Shaping a nanobody against a replication protein A OB domain

A tyrosine on one of the target's strands stood out at this site, with side chains from the nanobody's framework and all three CDRs gathered around it. The target was a replication protein A OB domain-containing protein from Brassicaceae, possibly just one domain of it.

Target sequence: MKTSEQIPNLSHFNLSHFPDILSQSNVDDVFIDILGEIVGMGEITERKYAGHSTKLLDIQLRDLSETIIECTLWENHAEDVQSYVKNNKTGPVILLGSLMRTKKFNGKISVQNSRFSTKLFLNEEDIDEISEFKKG

Starting nanobody (VHH): QVKLEESGGGLVQAGRSLRLSCAASEHIDGGAFIGWFRQAPGKERESVAVIDDFYGITSYADSVKGRFTISRDNAKKTLYLQMNSLKPEDTAVYYCAALGLMGGEFDSWGQGTQVTVSS

Backbone model:
């Protein structure tokens, strides 16, 4: 039990509840913060078109409401997450993603990193939201 | 589901121009790649021009650089291909495609429009 009298931390996350993400009828191109357990992970794939290529990784995240969302990670974020999961096989992997984007494609809502602004935190114990997620 | 419909193809003399349009049934700015592809008889389908939503850039096959221009109007849900200085080797069925983020599960292709370039 704690009191809420401390001066707010300069780092601040506005976490979106997964059911709320999935219930949006209009997906504006707005940044959100997310927190969930990685419960599924595909393989990094490379899409190549007209002399251009990019890497992506599809994962599934589950929040404390047991709601699962699809998440697509691009380039360095895809590589960082795949590497972490493959190298850290004990216990759950909790992901906090700041400044993520929601997208609707073919009628399905998912999240993805933004091109320049997203930061991902994987089991980062200095982040209270992650530590609290692991207790729930 | 996204439905894509191409138009603007036809028979044209070499050196002339055509503009292809692709109408989409819903917004197509959520895909990984949206663009134009073509397939000549007996050949594999090849990419022609692609807009990459993640990078925010356009890419062209070497064979069409400087001659073709891809563009889109998100408000009208329409993708365009301006084809200038057409050559007989540009003869093909041209397809519009929206290639989704989820391992191809949501890839959408148009039915194609024929472009025939006579010498």
């Amino acid at each position: 039990m704690k009191t809420s009298e401390q001066i707010p931390n300069l780092s601040h996350f506005n976490l979106s509840h997964f059911p709320d993400i999935l219930s949006q009828s209009n997906v504006d191109d707005v940044f959100i913060d997310i927190l969930g357990e990685i419960v599924g992970m595909g393989e990094i794939t490379e899409r190549k078109y007209a002399g251009h290529s990019t890497k992506l990784l599809d994962i599934q995240l589950r929040d404390l409401s047991e709601t699962i969302i699809e998440c697509t990670l691009w380039e360095n974020h895809a590589e960082d997450v795949q590497s972490y999961v493959k190298n850290n096989k004990t216990g759950p992997v909790i992901l906090l993603g700041s400044l993520m984007r929601t997208k609707k494609f073919n009628g399905k809502i998912s999240v993805q990193n933004s091109r320049f602004s997203t930061k991902l935190f994987l089991n980062e114990e200095d982040i209270d939201e992650i530590s609290e997620f692991k207790k729930g | 589901q996204v439905k894509l419909e191409e138009s603007g193809g036809g028979l044209v003399q070499a050196g002339r121009s055509l503009r292809l349009s692709c109408a989409a049934s819903e917004h197509i700015d959520g895909g990984a790649f949206i663009g134009w592809f073509r397939q000549a008889p007996g050949k594999e389908r090849e990419s022609v021009a692609v807009i990459d939503d993640f990078y925010g850039i356009t890419s062209y096959a070497d064979s069409v650089k400087g001659r073709f221009t891809i563009s889109r109007d998100n408000a009208k849900k329409t993708l365009y291909l301006q084809m200038n200085s057409l050559k007989p080797e540009d003869t093909a069925v041209y397809y519009c495609a929206a290639l989704g983020l989820m391992g191809g599960e949501f890839d959408s292709w148009g039915q194609g429009t024929q472009v025939t370039v006579s010498s």

All structures and binding effects here were computed rather than measured, and they may be mistaken. Numbering runs sequentially along each chain and follows no antibody scheme.

That tyrosine, target Tyr49, initially touched binder Phe33, Phe37, Val50 and Leu99. CDR2 also covered target Trp74 and Arg115, while CDR3 reached target Asp58, Phe105 and Asn106. Each candidate carried mutations in the binder and was compared with the baseline, meaning the best design up to that point.

1. Phe33Glu + Phe54Ile + Ser59Val ranked lower than the starting design. Binder Phe33 had rested against target Arg47, Tyr49 and Thr54, Phe54 against target Trp74, Asn113 and Arg115, and Ser59 against target Ala50. The candidate could not be placed reliably, so its contacts were unknown, but losing two aromatic rings was a plausible cost.

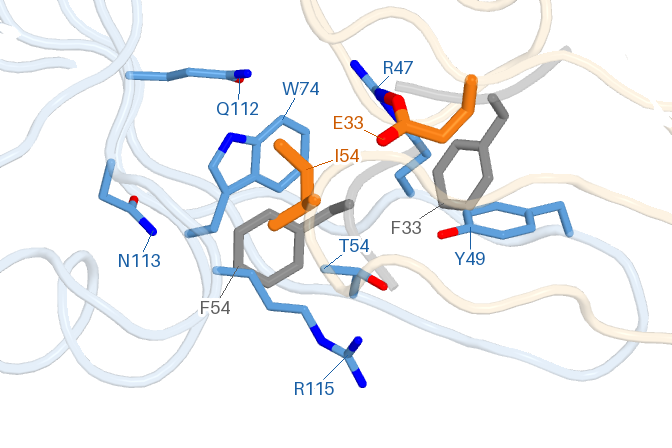
Phe33Glu and Phe54Ile near target Tyr49, Trp74 and Arg115, with old side chains gray, new ones orange and target residues blue. Throughout, dashed lines are the polar contacts of just the one model drawn; the text counts only contacts that most of the models share.

2. Gly31Asn + Val50Glu was predicted to diminish binding. Binder Gly31 had only grazed target Phe105, whereas Val50 in CDR2 had sat against target Tyr49. No dependable complex emerged. Burying a carboxylate beside that ring would probably be costly, though the asparagine may have contributed too.

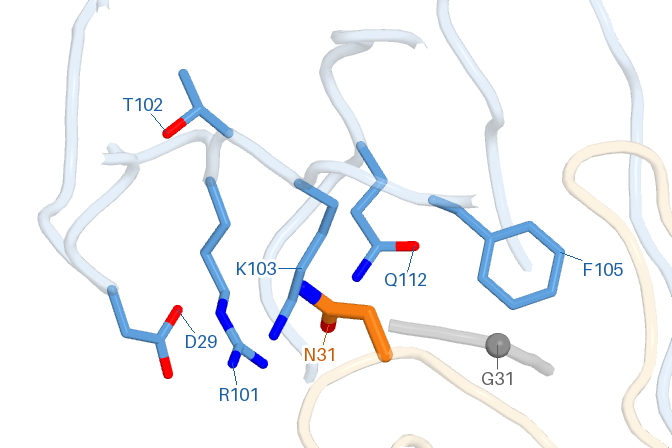
Gly31Asn, laid onto the earlier design's pose, near target Lys103, Phe105 and Gln112.

3. The calculation disfavored Val50Asn + Ser59Thr + Met102Ser. The original side chains had touched target Tyr49, Ala50 and Glu70, respectively, and the new arrangement was uncertain. Trading valine and methionine for polar residues may have removed useful packing surface.

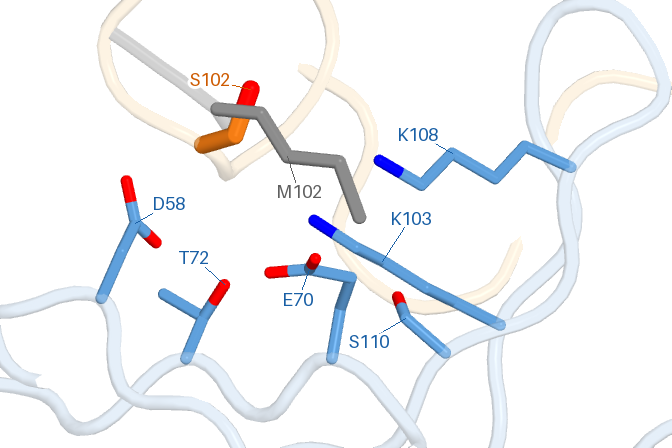
Met102Ser beside target Asp58, Glu70 and Thr72.

4. Leu101Pro was predicted to boost binding and became the baseline. In CDR3, the leucine had leaned on target Trp74, while the proline met target Thr72 instead. Proline restricts the backbone, so it may have held the loop in a shape suited to these strands.

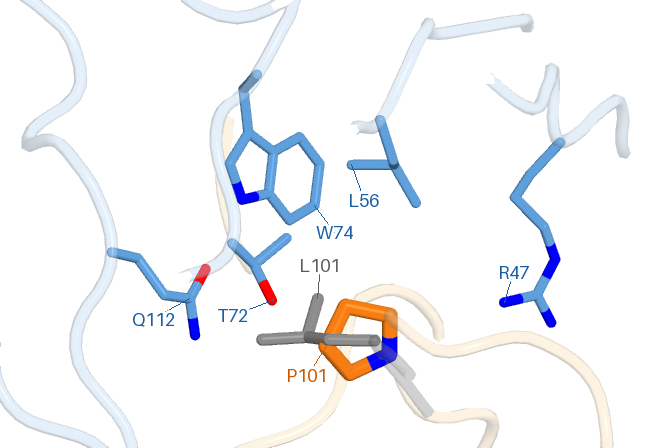
Leu101Pro among target Leu56, Thr72 and Trp74.

5. Phe54Trp + Leu99Gly ranked lower. The tryptophan kept the phenylalanine's partners, target Trp74 and Asn113 through Arg115, and added Gln112. Glycine, however, gave up the leucine's contact with target Tyr49, and binder Phe37 and Ser47 also left that ring. A new hydrogen bond from binder Asp52 to the tyrosine apparently did not compensate, although neither mutation was tested alone.

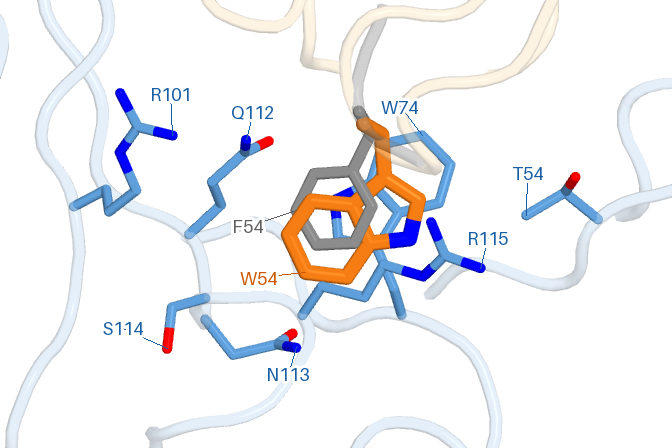
Phe54Trp beside target Trp74, Gln112 and Arg115.

6. Gly103Glu + Asp107Glu was disfavored. Both CDR3 positions had made only glancing contact, each near target Arg47, and the candidate gave no trustworthy structure. Binder Gly103 had hydrogen-bonded to target Asp58 in the starting design, so a glutamate there may have met a like charge.

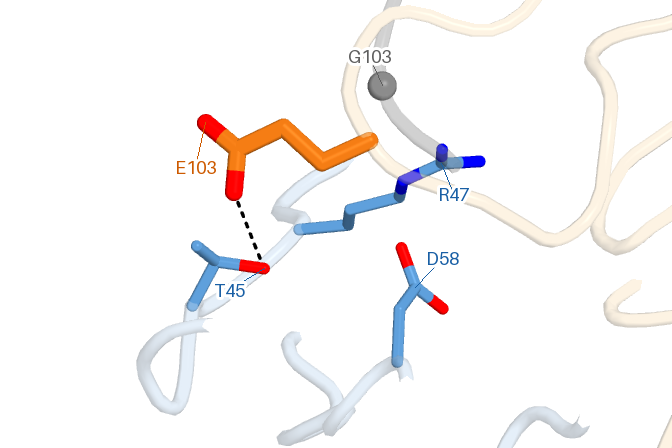
Gly103Glu near target Thr45, Arg47 and Asp58.

7. Gly30Ser + Asp52Asn + Leu99Ile ranked far higher, and all three were carried forward. Binder Ser30 settled against target Phe105, which the glycine had only brushed, and Ile99 kept the contact with target Tyr49. Asn52 lost the aspartate's hydrogen bond to target His52, but binder Ser59 now touched that histidine, and the backbone of binder Pro101 bonded to target Arg47. The loops may have seated better overall, but no single mutation could take the credit.

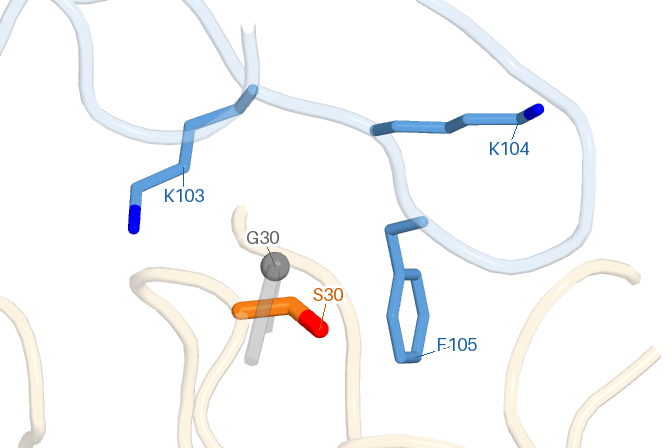
Gly30Ser next to target Lys103, Lys104 and Phe105.

8. Gly31Ile was predicted to diminish binding sharply. The glycine had been at the fringe of target Trp74, Lys103 and Gln112, and isoleucine gained packing against target Phe105. New hydrogen bonds appeared elsewhere too, but binder Ser47 and Ser59 lost their contacts with target Tyr49 and His52. Perhaps the added bulk in CDR1 shifted the whole nanobody.

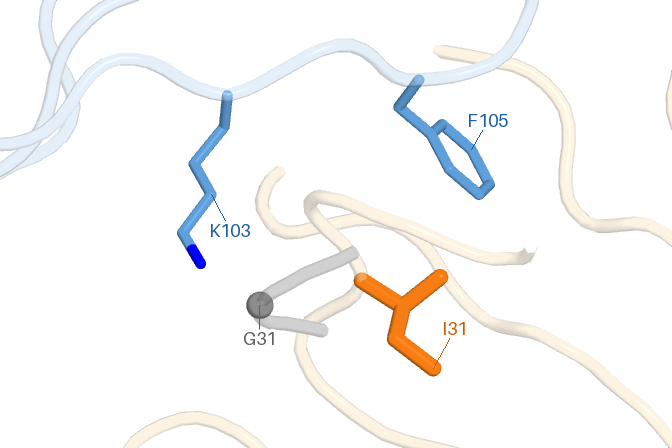
Gly31Ile beside target Lys103 and Phe105.

9. The calculation strongly disfavored Met102Asp + Asp107Leu. Binder Met102 had lain against target Asp58, with its backbone bonded to target Arg47, while Asp107 had hardly reached target Asn106. The complex was too uncertain to read, but placing one aspartate against another was a likely liability.

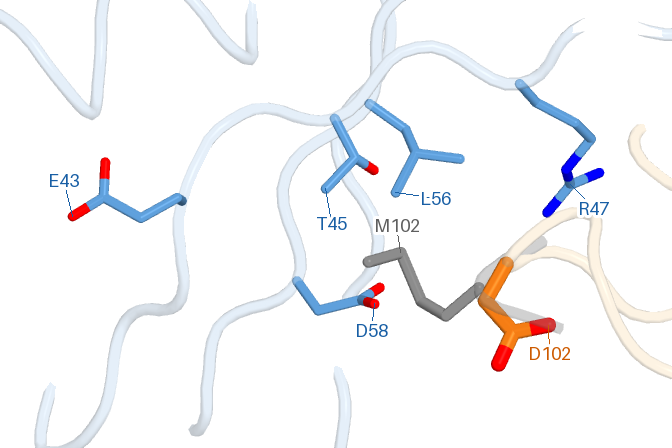
Met102Asp near target Glu43, Arg47 and Asp58.

10. Ile99Leu + Phe106Tyr + Ser108Ile ranked far lower. Binder Tyr106 kept the backbone bond to target Asn106 and added contact with Phe105, but Ile108 could only rest against Asn106 where serine had hydrogen-bonded. Binder Leu99 and Phe37 both lost target Tyr49. Since leucine had reached that ring in earlier designs, the loss probably reflected the combination.

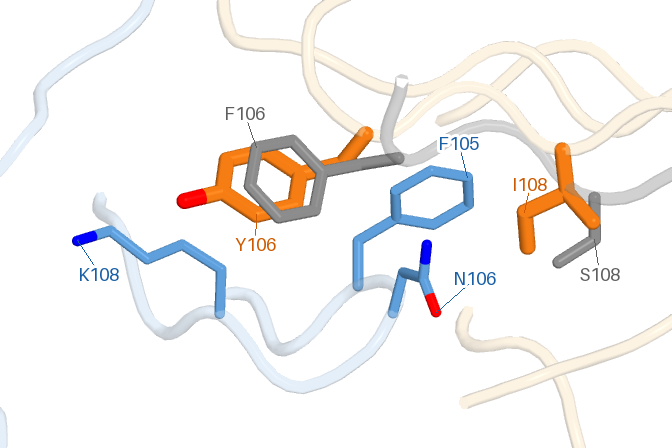
Phe106Tyr and Ser108Ile with target Phe105, Asn106 and Lys108.

11. For Ser30Gly + Tyr55Arg + Gly103Glu, the prediction was greatly diminished binding. Binder Ser30 had touched target Phe105, and Tyr55 had covered target Trp74, Glu75 and Arg115. With no credible placement to inspect, repulsion was only a guess: the new arginine might have faced target Arg115, and the glutamate target Asp58.

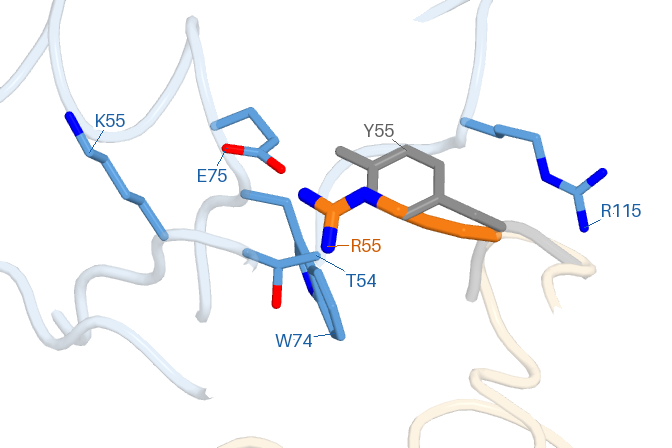
Tyr55Arg, laid onto the earlier design's pose, near target Trp74, Glu75 and Arg115.

12. Ser108Pro was disfavored. The serine had hydrogen-bonded to target Asn106, whereas proline made no lasting contact. Binder Gln1 also left Asn106, and binder Ser59 left target His52. This suggested that the small polar side chain was useful, though proline may also have strained the backbone.

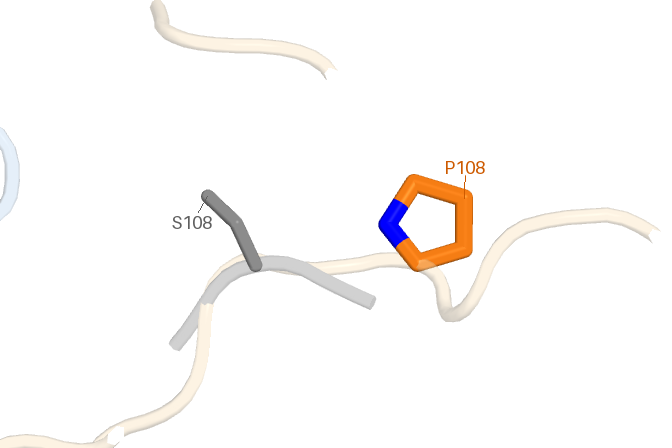
Ser108Pro, with the old binder laid onto the new pose and no target residue near enough to draw.

13. Gly56Leu + Ser59Ile ranked far below the baseline. In CDR2, Gly56 had skimmed target Arg115 and Ser59 had sat against target His52. The new contacts could not be established, but either larger side chain might have crowded the interface or distorted the loop.

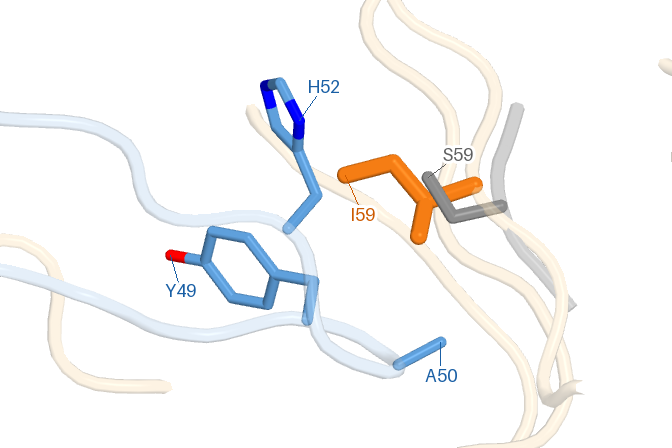
Ser59Ile beside target Tyr49, Ala50 and His52.

14. Gly100Leu was strongly disfavored. The glycine had made only faint contact with target Arg47 and Phe105, and the candidate found no convincing fit, so contacts did not explain the result. CDR3 may have needed glycine's small size or unusual backbone angles just ahead of binder Pro101.

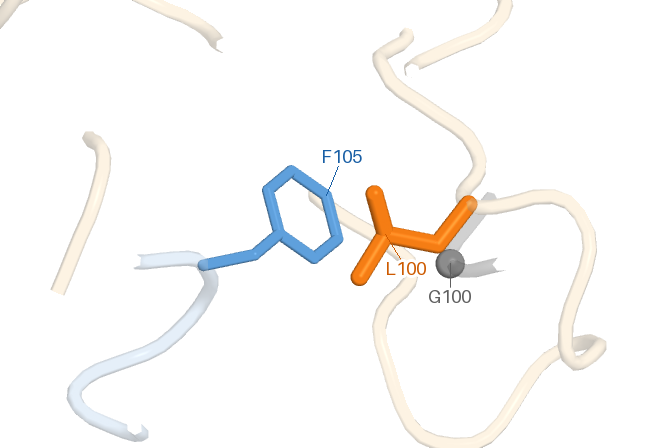
Gly100Leu near target Phe105.

15. Phe54Gly + Gly103Asp + Ser108Gly was predicted to diminish binding greatly. It removed the ring that had spanned target Trp74 and Asn113 through Arg115, along with the serine bonded to target Asn106. It also put an acid at binder position 103 again. Any of these could have hurt, and the bound geometry remained unresolved.

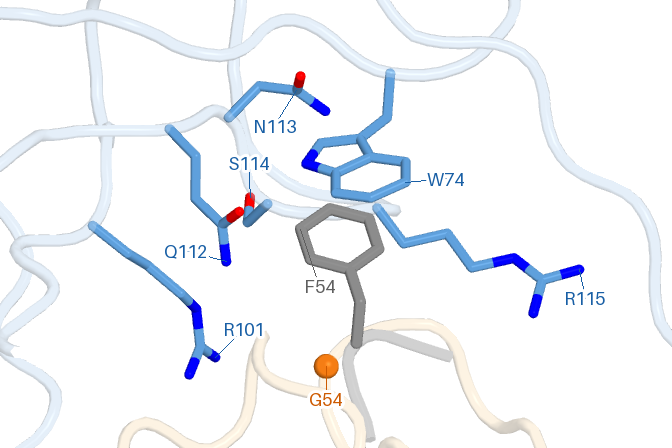
Phe54Gly with target Trp74, Asn113, Ser114 and Arg115.

16. The calculation ranked Phe33Ile + Phe54Leu + Gly56Lys far lower. Both binder phenylalanines had touched target Trp74, with Phe33 also reaching target Arg47 and Tyr49. No reliable model resulted. Branched side chains may have been poor substitutes for flat rings, and the lysine may have been repelled by target Arg115.

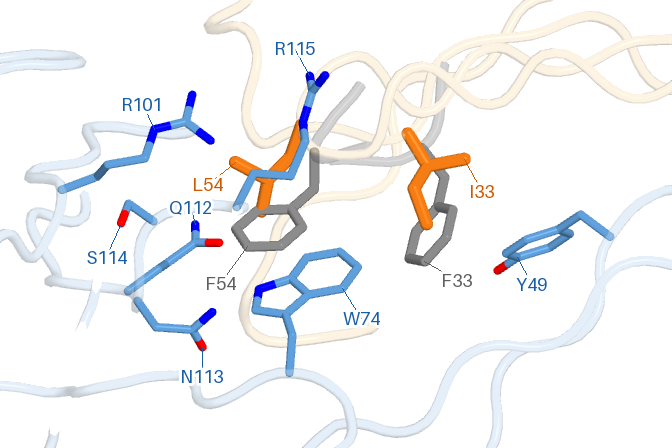
Phe54Leu and Phe33Ile, laid onto the earlier design's pose, near target Tyr49, Trp74 and Arg115.

17. Asp29Ser + Gly103Ala was favored and became the baseline. Binder Asp29 had scarcely reached target Lys103, and serine found no steady partner. Ala103 made a backbone hydrogen bond to target Asp58, where the glycine had only brushed target Arg47. Binder Ala32, Phe33 and Gly100 gained contacts with target Phe105, Leu56 and Arg47, respectively, while binder Ser30 and Phe106 lost target Phe105 and Lys108. Alanine may have steadied CDR3 without adding charge, though its effect was not isolated.

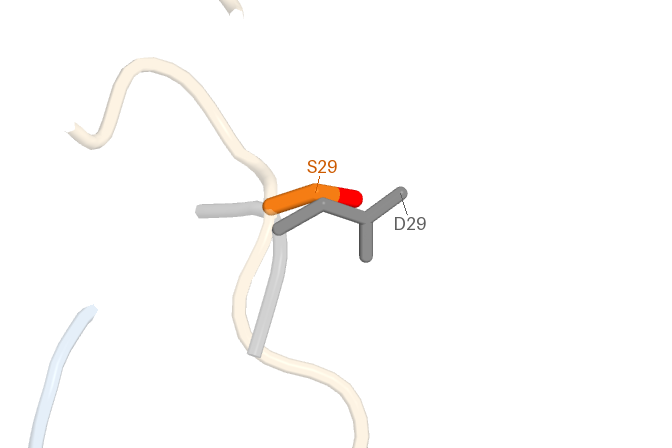
Asp29Ser, with no target residue close enough to be shown.

18. Ser59Ala + Ile99Met ranked far lower. The serine had touched target Ala50 and the isoleucine target Tyr49, but their replacements could not be located with any certainty. Flexible methionine may have fitted the ring less well, or the serine hydroxyl may have mattered.

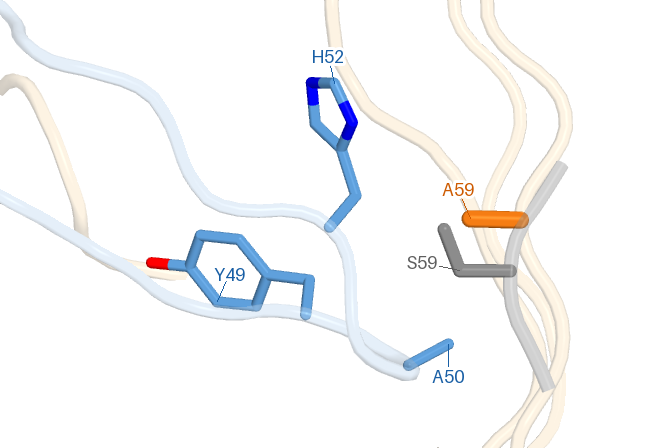
Ser59Ala near target Tyr49, Ala50 and His52.

The best design was candidate 17, which carried Asp29Ser + Gly30Ser + Asp52Asn + Leu99Ile + Leu101Pro + Gly103Ala. It ranked far higher than the start, and its interface was predicted with confidence.

Final sequence: QVKLEESGGGLVQAGRSLRLSCAASEHISSGAFIGWFRQAPGKERESVAVINDFYGITSYADSVKGRFTISRDNAKKTLYLQMNSLKPEDTAVYYCAAIGPMAGEFDSWGQGTQVTVSS

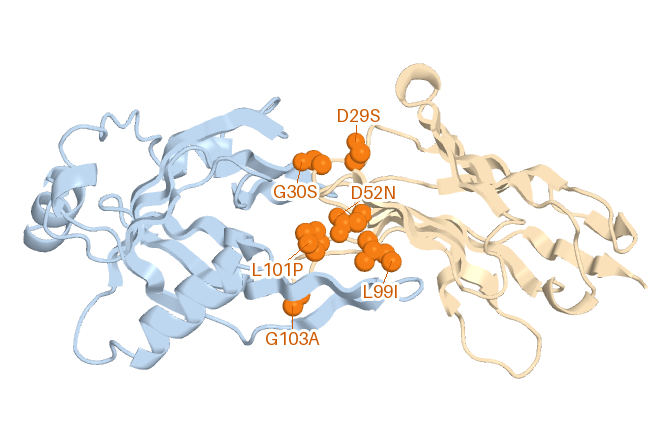
The whole final complex, with the target pale blue, the binder pale orange and side chains that differ from the start as orange spheres.

Overall, the predictions favored a binder that enclosed target Tyr49 and Trp74 with aromatic and compact hydrophobic side chains. Binder Phe33 bridged the two rings, Phe37, Val50 and Ile99 surrounded the tyrosine, and Phe54 and Tyr55 covered the tryptophan and target Arg115. Every candidate that replaced binder Phe33, Val50, Phe54 or Tyr55 ranked lower, although each carried more than one mutation.

In CDR3, they favored glycine at 100, proline at 101 and a small neutral residue at 103, whose backbones bonded to target Arg47 and Asp58, with Met102 lying against target Asp58 and Glu70. Small polar residues completed the modelled interface: binder Ser30, Asn52 and Ser108 hydrogen-bonded to target Asp28, Thr54 and Asn106. Binder Glu105 formed a salt bridge with target Lys103, but was never varied.

The clearest things to avoid, each tested alone, were bulk at binder positions 31 and 100 and proline at 108. Combined mutations also argued against acids at 102 or 103 and against replacing Ser59. Against this target, the calculation preferred keeping the aromatic contacts intact and making modest changes to the loops around them.